The target is a small UPF0434 protein from Devosiaceae.

Target sequence: MTTQRETLDPKTLEMLVCPLTKTRLTLSKDGTELFSAAAKLAFPIRRGVPMLSLEEARPYDPGQAERPPRLTS

Starting binder, an 84-residue minibinder: SEFIEMLKKLVRNYKEFMLENPKKIKGFIDFLFSASSNSKSEKAKKILEEQANKLSEAIAKGEGSLKEIAKKIGEEILKKLDEL

Folding the sequences together gives this model.
């Protein structure tokens, strides 16, 4: 798990808000994205940098944010 | 303070990312405003807003390299935050 790669510090997450809705962001389970439930967008985190641009965002469904792959190991 | 130190780490990381990916500079502006909007320090908030506005203006003018503009803005933010 632990890595050379920088991941976003959870405390750092508290400093940020969704650029569209100004609401809280939540970290994805694998630590690679920030979810804005209000905007239904996921923002990528690249090399420890939250890419809070609408150009970088992808649509997501909050009801499916954690959805698979629970079959994997 | 703890808030300022964490903010400096984020700015440093974003600055370095921008040096490798200058076309993502709009994301840097959005990041600065996001961090400013939730800042617990009024001095840091003003620094972030001022520099975000300067970055936006520099891009709009189209003067110079996006890489150098992002580098200069990021370094100035870190310098000003160190003075807090």
């Amino acid at each position: 798990m632990t890595t050379q790669r920088e991941t976003l510090d959870p405390k750092t997450l508290e400093m940020l808000v969704c650029p569209l809705t100004k609401t809280r962001l939540t970290l994805s389970k694998d630590g690679t994205e920030l979810f804005s439930a209000a905007a239904k967008l996921a923002f990528p985190i690249r090399r420890g940098v939250p890419m809070l641009s609408l150009e970088e965002a992808r649509p997501y469904d909050p009801g499916q944010a954690e959805r698979p792959p629970r079959l994997t190991s | 303070s703890e808030f300022i130190e964490m903010l400096k780490k984020l700015v440093r990381n974003y600055k370095e990312f921008m040096l490798e990916n200058p076309k993502k500079i709009k994301g840097f502006i959005d990041f600065l405003f996001s961090a400013s909007s939730n800042s617990k320090s009024e001095k840091a908030k003003k620094i972030l807003e001022e520099q975000a506005n300067k970055l936006s203006e520099a891009i709009a003018k189209g003067e110079g390299s996006l890489k150098e503009i992002a580098k200069k803005i990021g370094e100035e933010i870190l310098k000003k935050l160190d003075e807090l």

The site spans two stretches of the target, Leu8 to Lys22 and Arg46 to Glu56, mostly loop with some helix. It mixes nonpolar residues, including Met15, Val17, Val49 and Met51, with charged ones such as Lys11, Arg47 and Glu56. Every structure here is modeled, and every outcome is a prediction drawn from it rather than a measurement. Each variant is built on and compared with the incumbent, the best design so far. From here on, residues belong to the binder unless marked as the target's.

Met6Glu/Glu20Arg/Asn38Met alters two positions in helix 1 and one in a loop. The starting design has no reliable placement on the target, so the old residues have no assignable contacts. The ranking hardly moves. The variant is no better placed, and the start remains the incumbent.

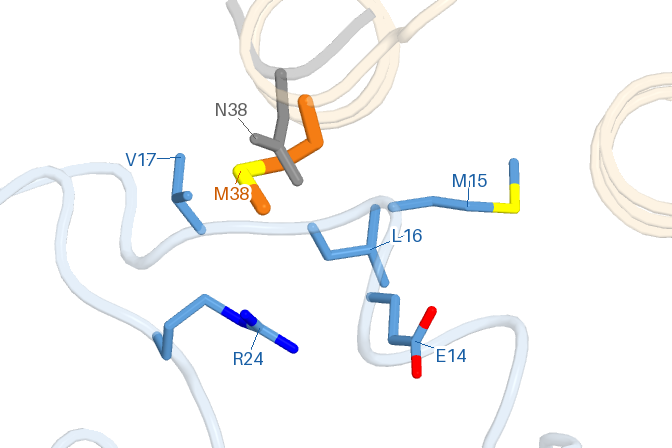
Asn38Met near target Glu14, Met15 and Val17, with the old side chain gray, the new one orange and target residues blue. The close-ups each come from a single predicted structure, whose polar contacts are dashed; the text follows the consensus of the predictions, so the two can differ.

Ser34Ile replaces a small polar residue of helix 2, its contacts likewise unknown, with a branched hydrocarbon. It ranks lower and is dropped. Neither model is settled enough to show why.

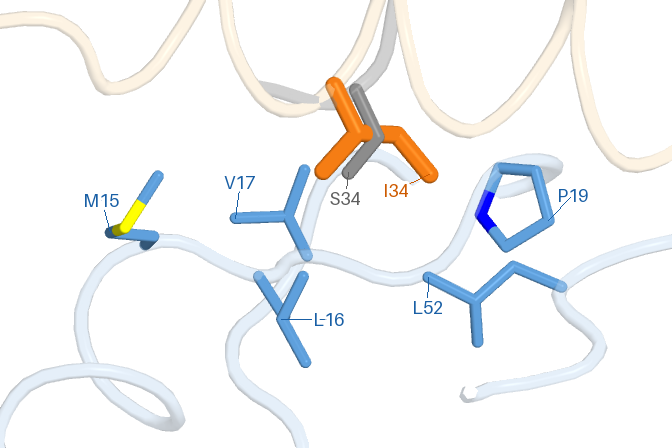
Ser34Ile with target Leu16, Val17, Pro19 and Leu52.

Met6Thr/Gly27Ser shortens a side chain in helix 1 and adds a small one in helix 2, where neither old residue has a defined partner. The pair ranks far higher and becomes the incumbent. The binder now docks convincingly, with Thr6 against target Lys11 and Met15, and Ser27 against target Met51. Threonine may fit where methionine was too long, and serine may steady the helix better than glycine, but their effects cannot be separated.

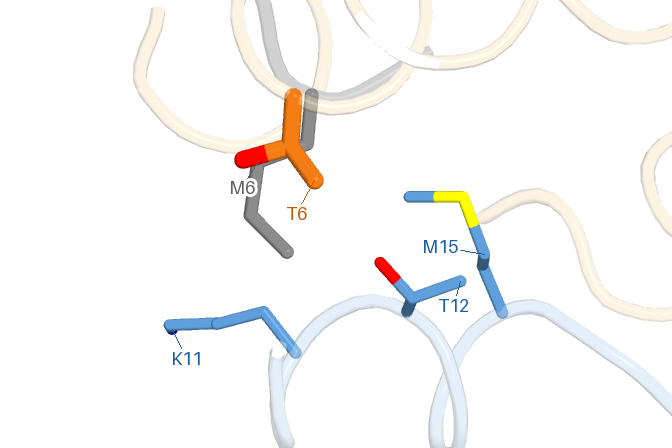
Met6Thr beside target Lys11, Thr12 and Met15.

Ser27Arg puts a long, positive side chain where serine rests on target Met51. This is predicted to be very harmful, so Ser27 stays. The binder loses its defined placement, which suggests that arginine's bulk or charge cannot be accommodated here.

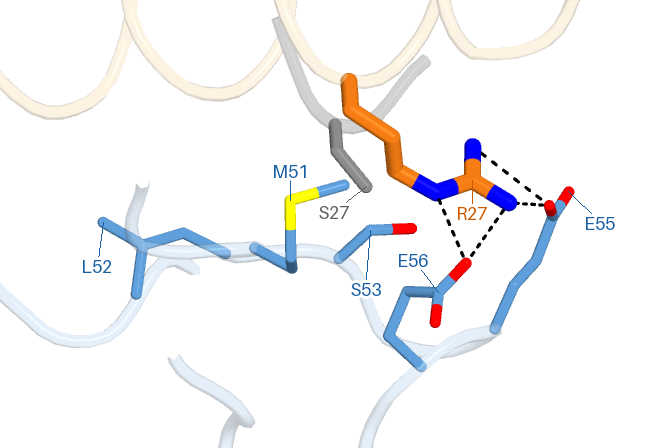
Ser27Arg with target Met51, Leu52, Ser53 and Glu56.

Asp30Asn neutralizes a helix 2 residue lying against target Leu52 and Ser53. The variant ranks higher and is carried forward. Asn30 touches target Pro19 and Leu52 and hydrogen-bonds to the latter's backbone. The likely advantage is that an amide can donate a hydrogen bond, as a carboxylate cannot, and is easier to bury beside nonpolar groups.

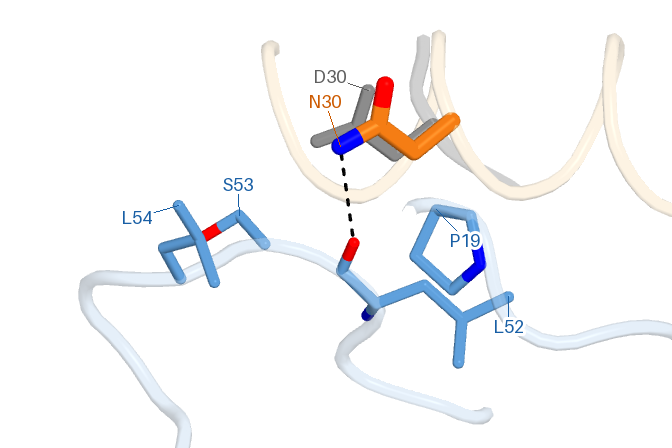
Asp30Asn among target Pro19, Leu52 and Ser53.

Leu10Thr changes a helix 1 leucine that contacts target Thr12 and Val49. It is predicted to be harmless but no improvement, and Leu10 stays. Thr10 hydrogen-bonds to target Thr12 and no longer reaches target Val49, perhaps an even trade of nonpolar contact for polar.

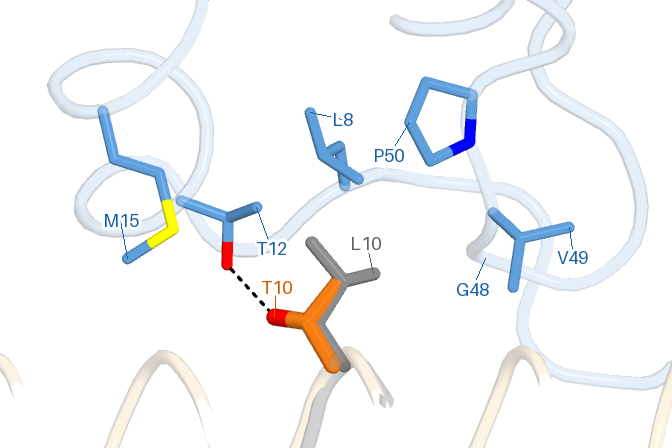
Leu10Thr near target Leu8, Thr12 and Val49.

Thr6Gln/Leu10Phe/Ser34Phe enlarges three interface residues. Thr6 meets target Thr12 and Met15, Leu10 meets target Thr12 and Val49, and Ser34 hydrogen-bonds to the backbone of target Val17. The combination ranks far lower and is discarded. No dependable docking remains; crowding is plausible, though no single substitution can be blamed.

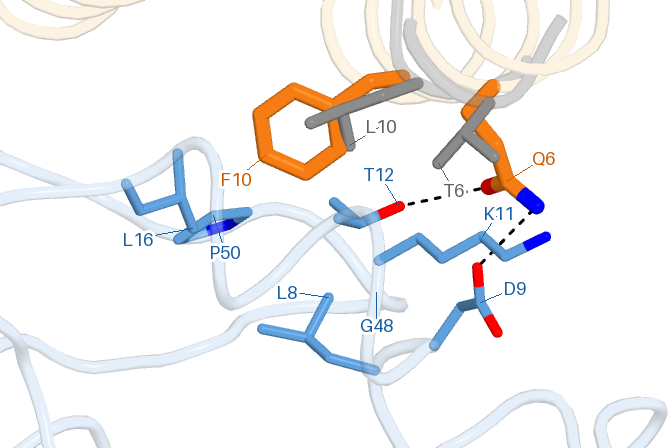
Leu10Phe and Thr6Gln with target Leu8, Lys11, Thr12 and Pro50.

Ser37Tyr introduces an aromatic ring in helix 2, where serine only grazes target Val17 and Lys22. Predicted to be helpful, it joins the incumbent. Tyr37 lies against both residues, probably because its ring spans the gap to the valine and to the lysine's hydrocarbon stem.

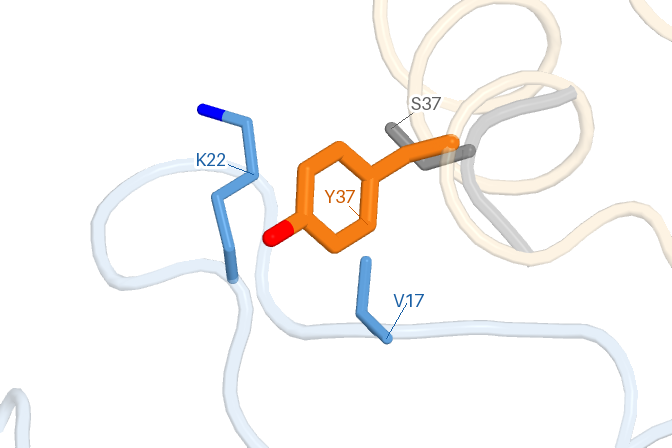
Ser37Tyr beside target Val17 and Lys22.

Leu10Thr/Arg12Ser changes Leu10, now touching target Thr12, and a helix 1 arginine with no lasting target contact. The result is roughly a tie, and the incumbent stands. Thr10 again hydrogen-bonds to target Thr12, while Ser12 finds no partner. Added contacts from Glu2 to target Lys11 and from Thr6 to target Thr12 bring no evident gain.

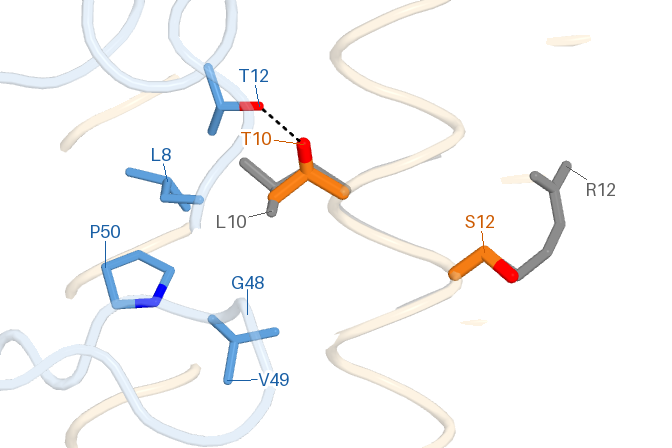
Leu10Thr and Arg12Ser with target Leu8, Thr12 and Val49.

Ser34Ile/Tyr37Asp replaces both the serine bonded to the backbone of target Val17 and the ring lying on target Val17 and Lys22. It ranks far lower and is not kept. Ile34 contacts target Leu16, Pro19 and Leu52 but cannot make the hydrogen bond, and Asp37 engages nothing steadily. Thr6 and Leu10 gain contacts, while Tyr14 leaves target Met51 and Asn38 loses its bond to the backbone of target Glu14. Both substitutions may contribute, since each removes an interaction with the same target loop.

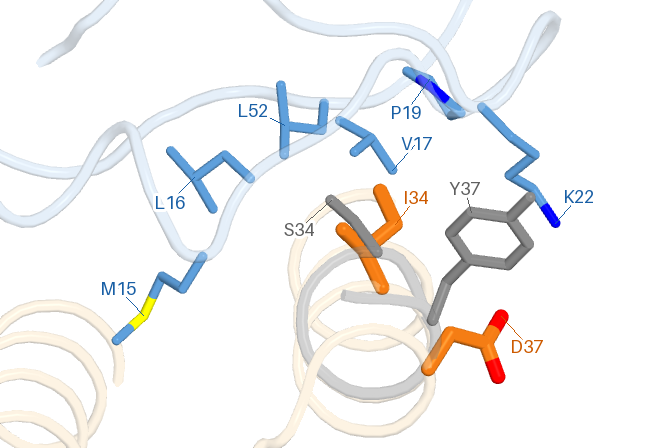
Ser34Ile and Tyr37Asp with target Leu16, Val17, Pro19 and Lys22.

Thr6Ile/Lys15Phe makes helix 1 more hydrophobic at Thr6, which touches target Met15, and at Lys15, which has no steady partner on the target. The prediction is strongly harmful, leaving the incumbent in place. Ile6 contacts target Lys11 and Met15, and Phe15 remains unengaged. These contacts do not explain the drop.

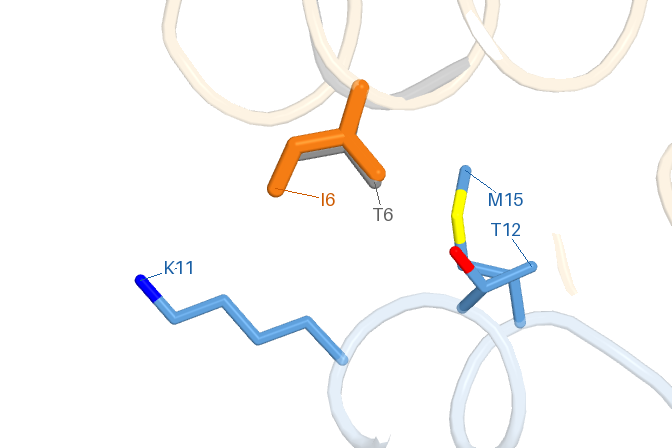
Thr6Ile near target Lys11, Thr12 and Met15.

Glu2Ser/Lys24Ser/Ser34Ile changes two loop residues, Glu2 and Lys24, which form salt bridges with target Lys11 and Glu56 respectively, along with the serine bonded to target Val17. This variant ranks lower and is set aside. Ser2 only brushes target Lys11, Ser24 meets target Met51, and Ile34 sits against target Leu16, Val17 and Pro19. Packing elsewhere shows both gains and losses. The new contacts apparently do not repay the lost polar interactions.

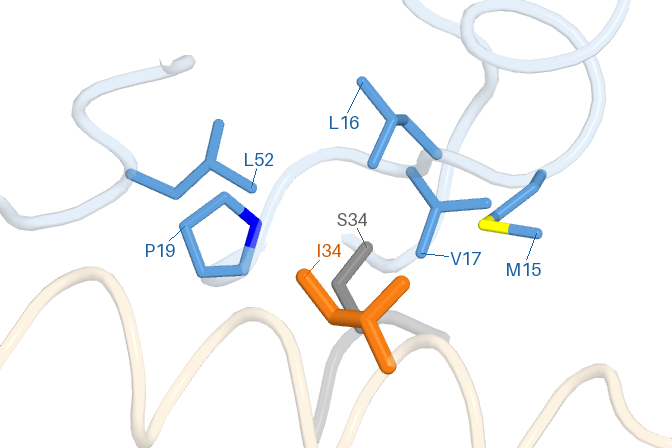
Ser34Ile among target Met15, Leu16, Val17 and Pro19.

Leu10Lys/Phe17Arg/Glu20Asp reworks helix 1, where Leu10 touches target Thr12, Phe17 nestles among target Arg46, Arg47, Val49 and Met51, and Glu20 forms a salt bridge with target Arg47. It ranks far lower and is rejected. The binder's position becomes uncertain, possibly because positive charges replace nonpolar packing close to the target's arginines.

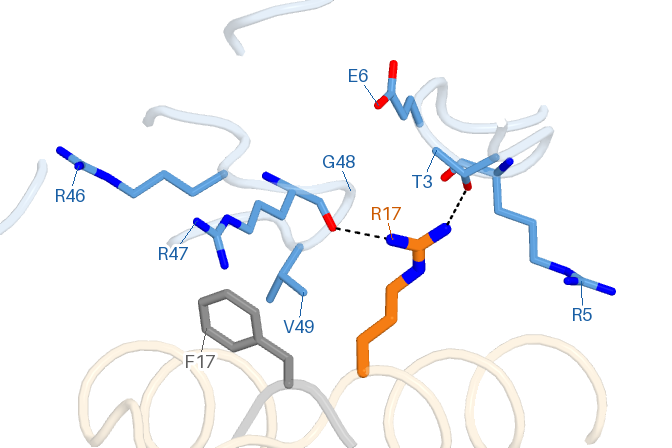
Phe17Arg with target Arg46, Arg47, Gly48 and Val49.

Glu2Asp/Leu7Ile/Phe17Ile alters the salt-bridge partner of target Lys11, a helix 1 leucine on target Met15, and that same phenylalanine. Together they are predicted to be harmful, and none is retained. Asp2 and Ile7 preserve their predecessors' contacts, but Ile17 reaches only target Arg47. Leu10 gains target Val49 and Asn13 bonds to the backbone of target Arg47, while Tyr14 loses its packing against target Pro50. Loss of the broad ring is a likely cause, though it is not tested alone.

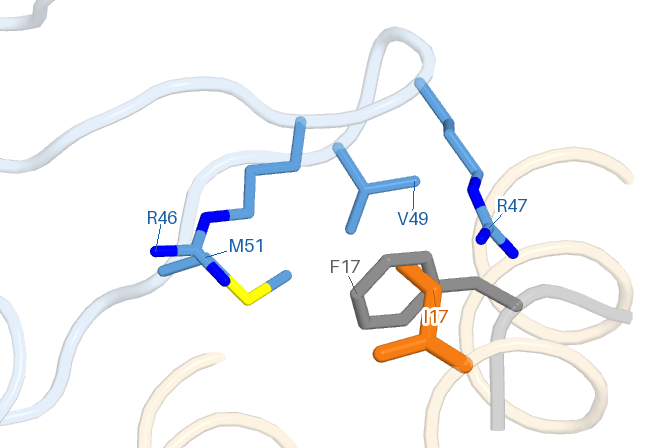
Phe17Ile beside target Arg46, Arg47, Val49 and Met51.

Leu10Thr recurs alone, now with Tyr37 present and the leucine touching target Thr12. It ranks about level, so leucine remains. The hydrogen bond to target Thr12 reappears, as do the added contacts of Glu2 and Thr6. Either side chain seems to serve here.

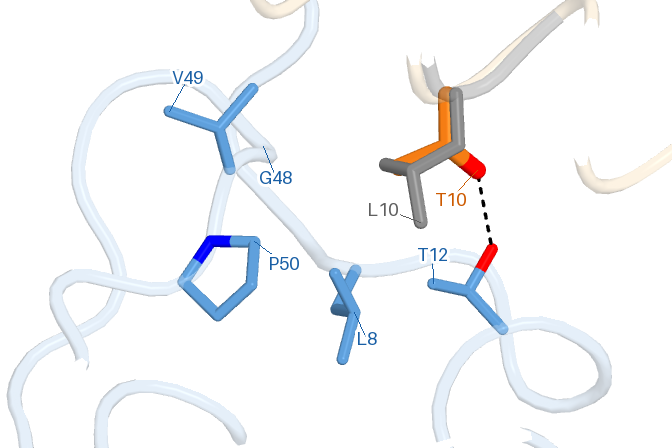
Leu10Thr with target Thr12, Gly48, Val49 and Pro50.

Asn30Phe/Ser34Ala/Ile69Val replaces the residues bonded to the target backbone at Leu52 and Val17, plus a helix 4 isoleucine without steady target contact. The variant ranks lower, and the incumbent holds. Phe30 leans on target Leu52 and Ser53, Ala34 makes only glancing contacts, Val69 stays unengaged, and Tyr14 loses target Met51. The missing hydrogen bonds offer the simplest explanation.

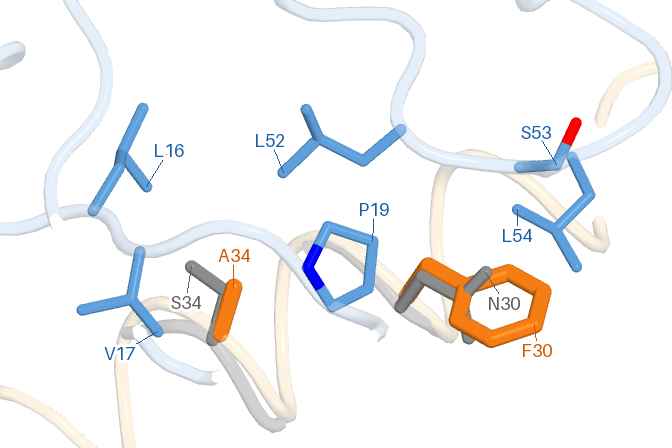
Asn30Phe and Ser34Ala near target Val17, Pro19, Leu52 and Ser53.

Lys24Ser, on its own, replaces the lysine paired with target Glu56. It is predicted to be harmful, so Lys24 stays. Ser24 scarcely reaches target Met51, and having neither the length nor the charge for the salt bridge, it probably forfeits a useful attraction.

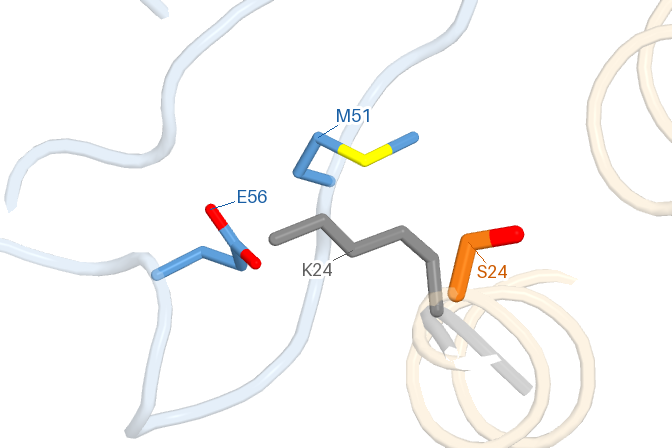
Lys24Ser with target Met51 and Glu56.

Leu7Ala/Asn21His/Ser39Met trims the leucine on target Met15 and changes two loop residues: Asn21, which skims target Arg47, and Ser39, which has no stable target contact. It ranks higher and takes over as incumbent. Ala7 only grazes target Met15, His21 brushes target Arg46 and Arg47, and Met39 finds no partner. Elsewhere, Phe3 gains target Lys11 and Glu14, Thr6 gains target Thr12, and Asn38 loses packing against target Met15 and Val17. A smaller residue 7 may let helix 1 settle differently, but no substitution can be credited alone.

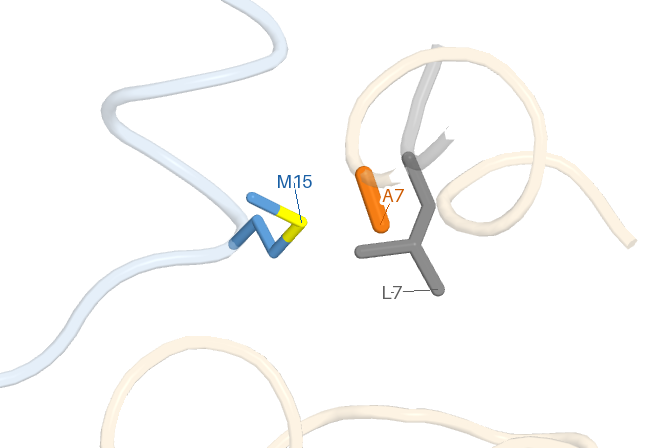
Leu7Ala beside target Met15.

This last incumbent is the best design overall. It carries Met6Thr/Leu7Ala/Asn21His/Gly27Ser/Asp30Asn/Ser37Tyr/Ser39Met, ranks far higher than the start and has a confidently modeled interface.

Final sequence: SEFIETAKKLVRNYKEFMLEHPKKIKSFINFLFSASYNMKSEKAKKILEEQANKLSEAIAKGEGSLKEIAKKIGEEILKKLDEL

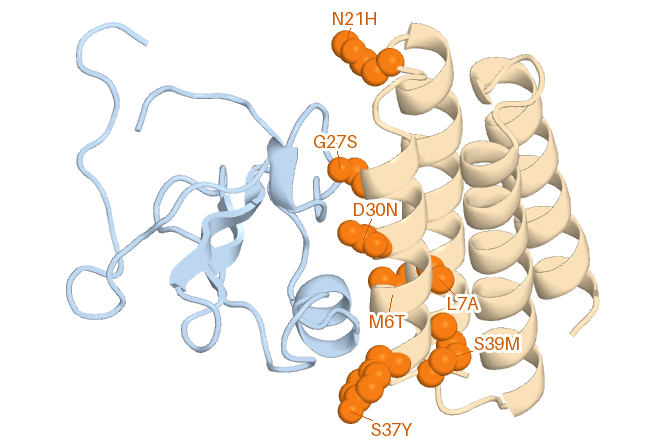
The final complex, with the target pale blue, the binder pale orange and side chains that differ from the start as orange spheres.

The predictions favor a binder that covers the target's nonpolar residues with two helices and hydrogen-bonds to its exposed backbone. On helix 1, Phe3 and a compact Thr6 lie against target Lys11 and Met15, and position 10 accepts leucine or threonine. The aromatic Tyr14 and Phe17 cover the loop around target Val49, with Tyr14 also bonding to the backbone of target Pro50. On helix 2, small polar side chains are favored at Ser27, Asn30 and Ser34, which bond to the target backbone at Ser53, Leu52 and Val17 respectively; Asn38, just beyond, does so at target Glu14 and Met15. Phe31 and Ala35 add nonpolar packing, and position 37 benefits from a ring that reaches target Val17 and Lys22. Glu2, Glu20 and Lys24 complement the charges of target Lys11, Arg47 and Glu56, though only Lys24 is tested alone.

The predictions argue most directly against arginine at 27, aspartate at 30, isoleucine at 34 and serine at 24. With less certainty, because the substitutions come in groups, they also disfavor removing the rings at 17 and 37 or enlarging positions 6, 10 and 34 together.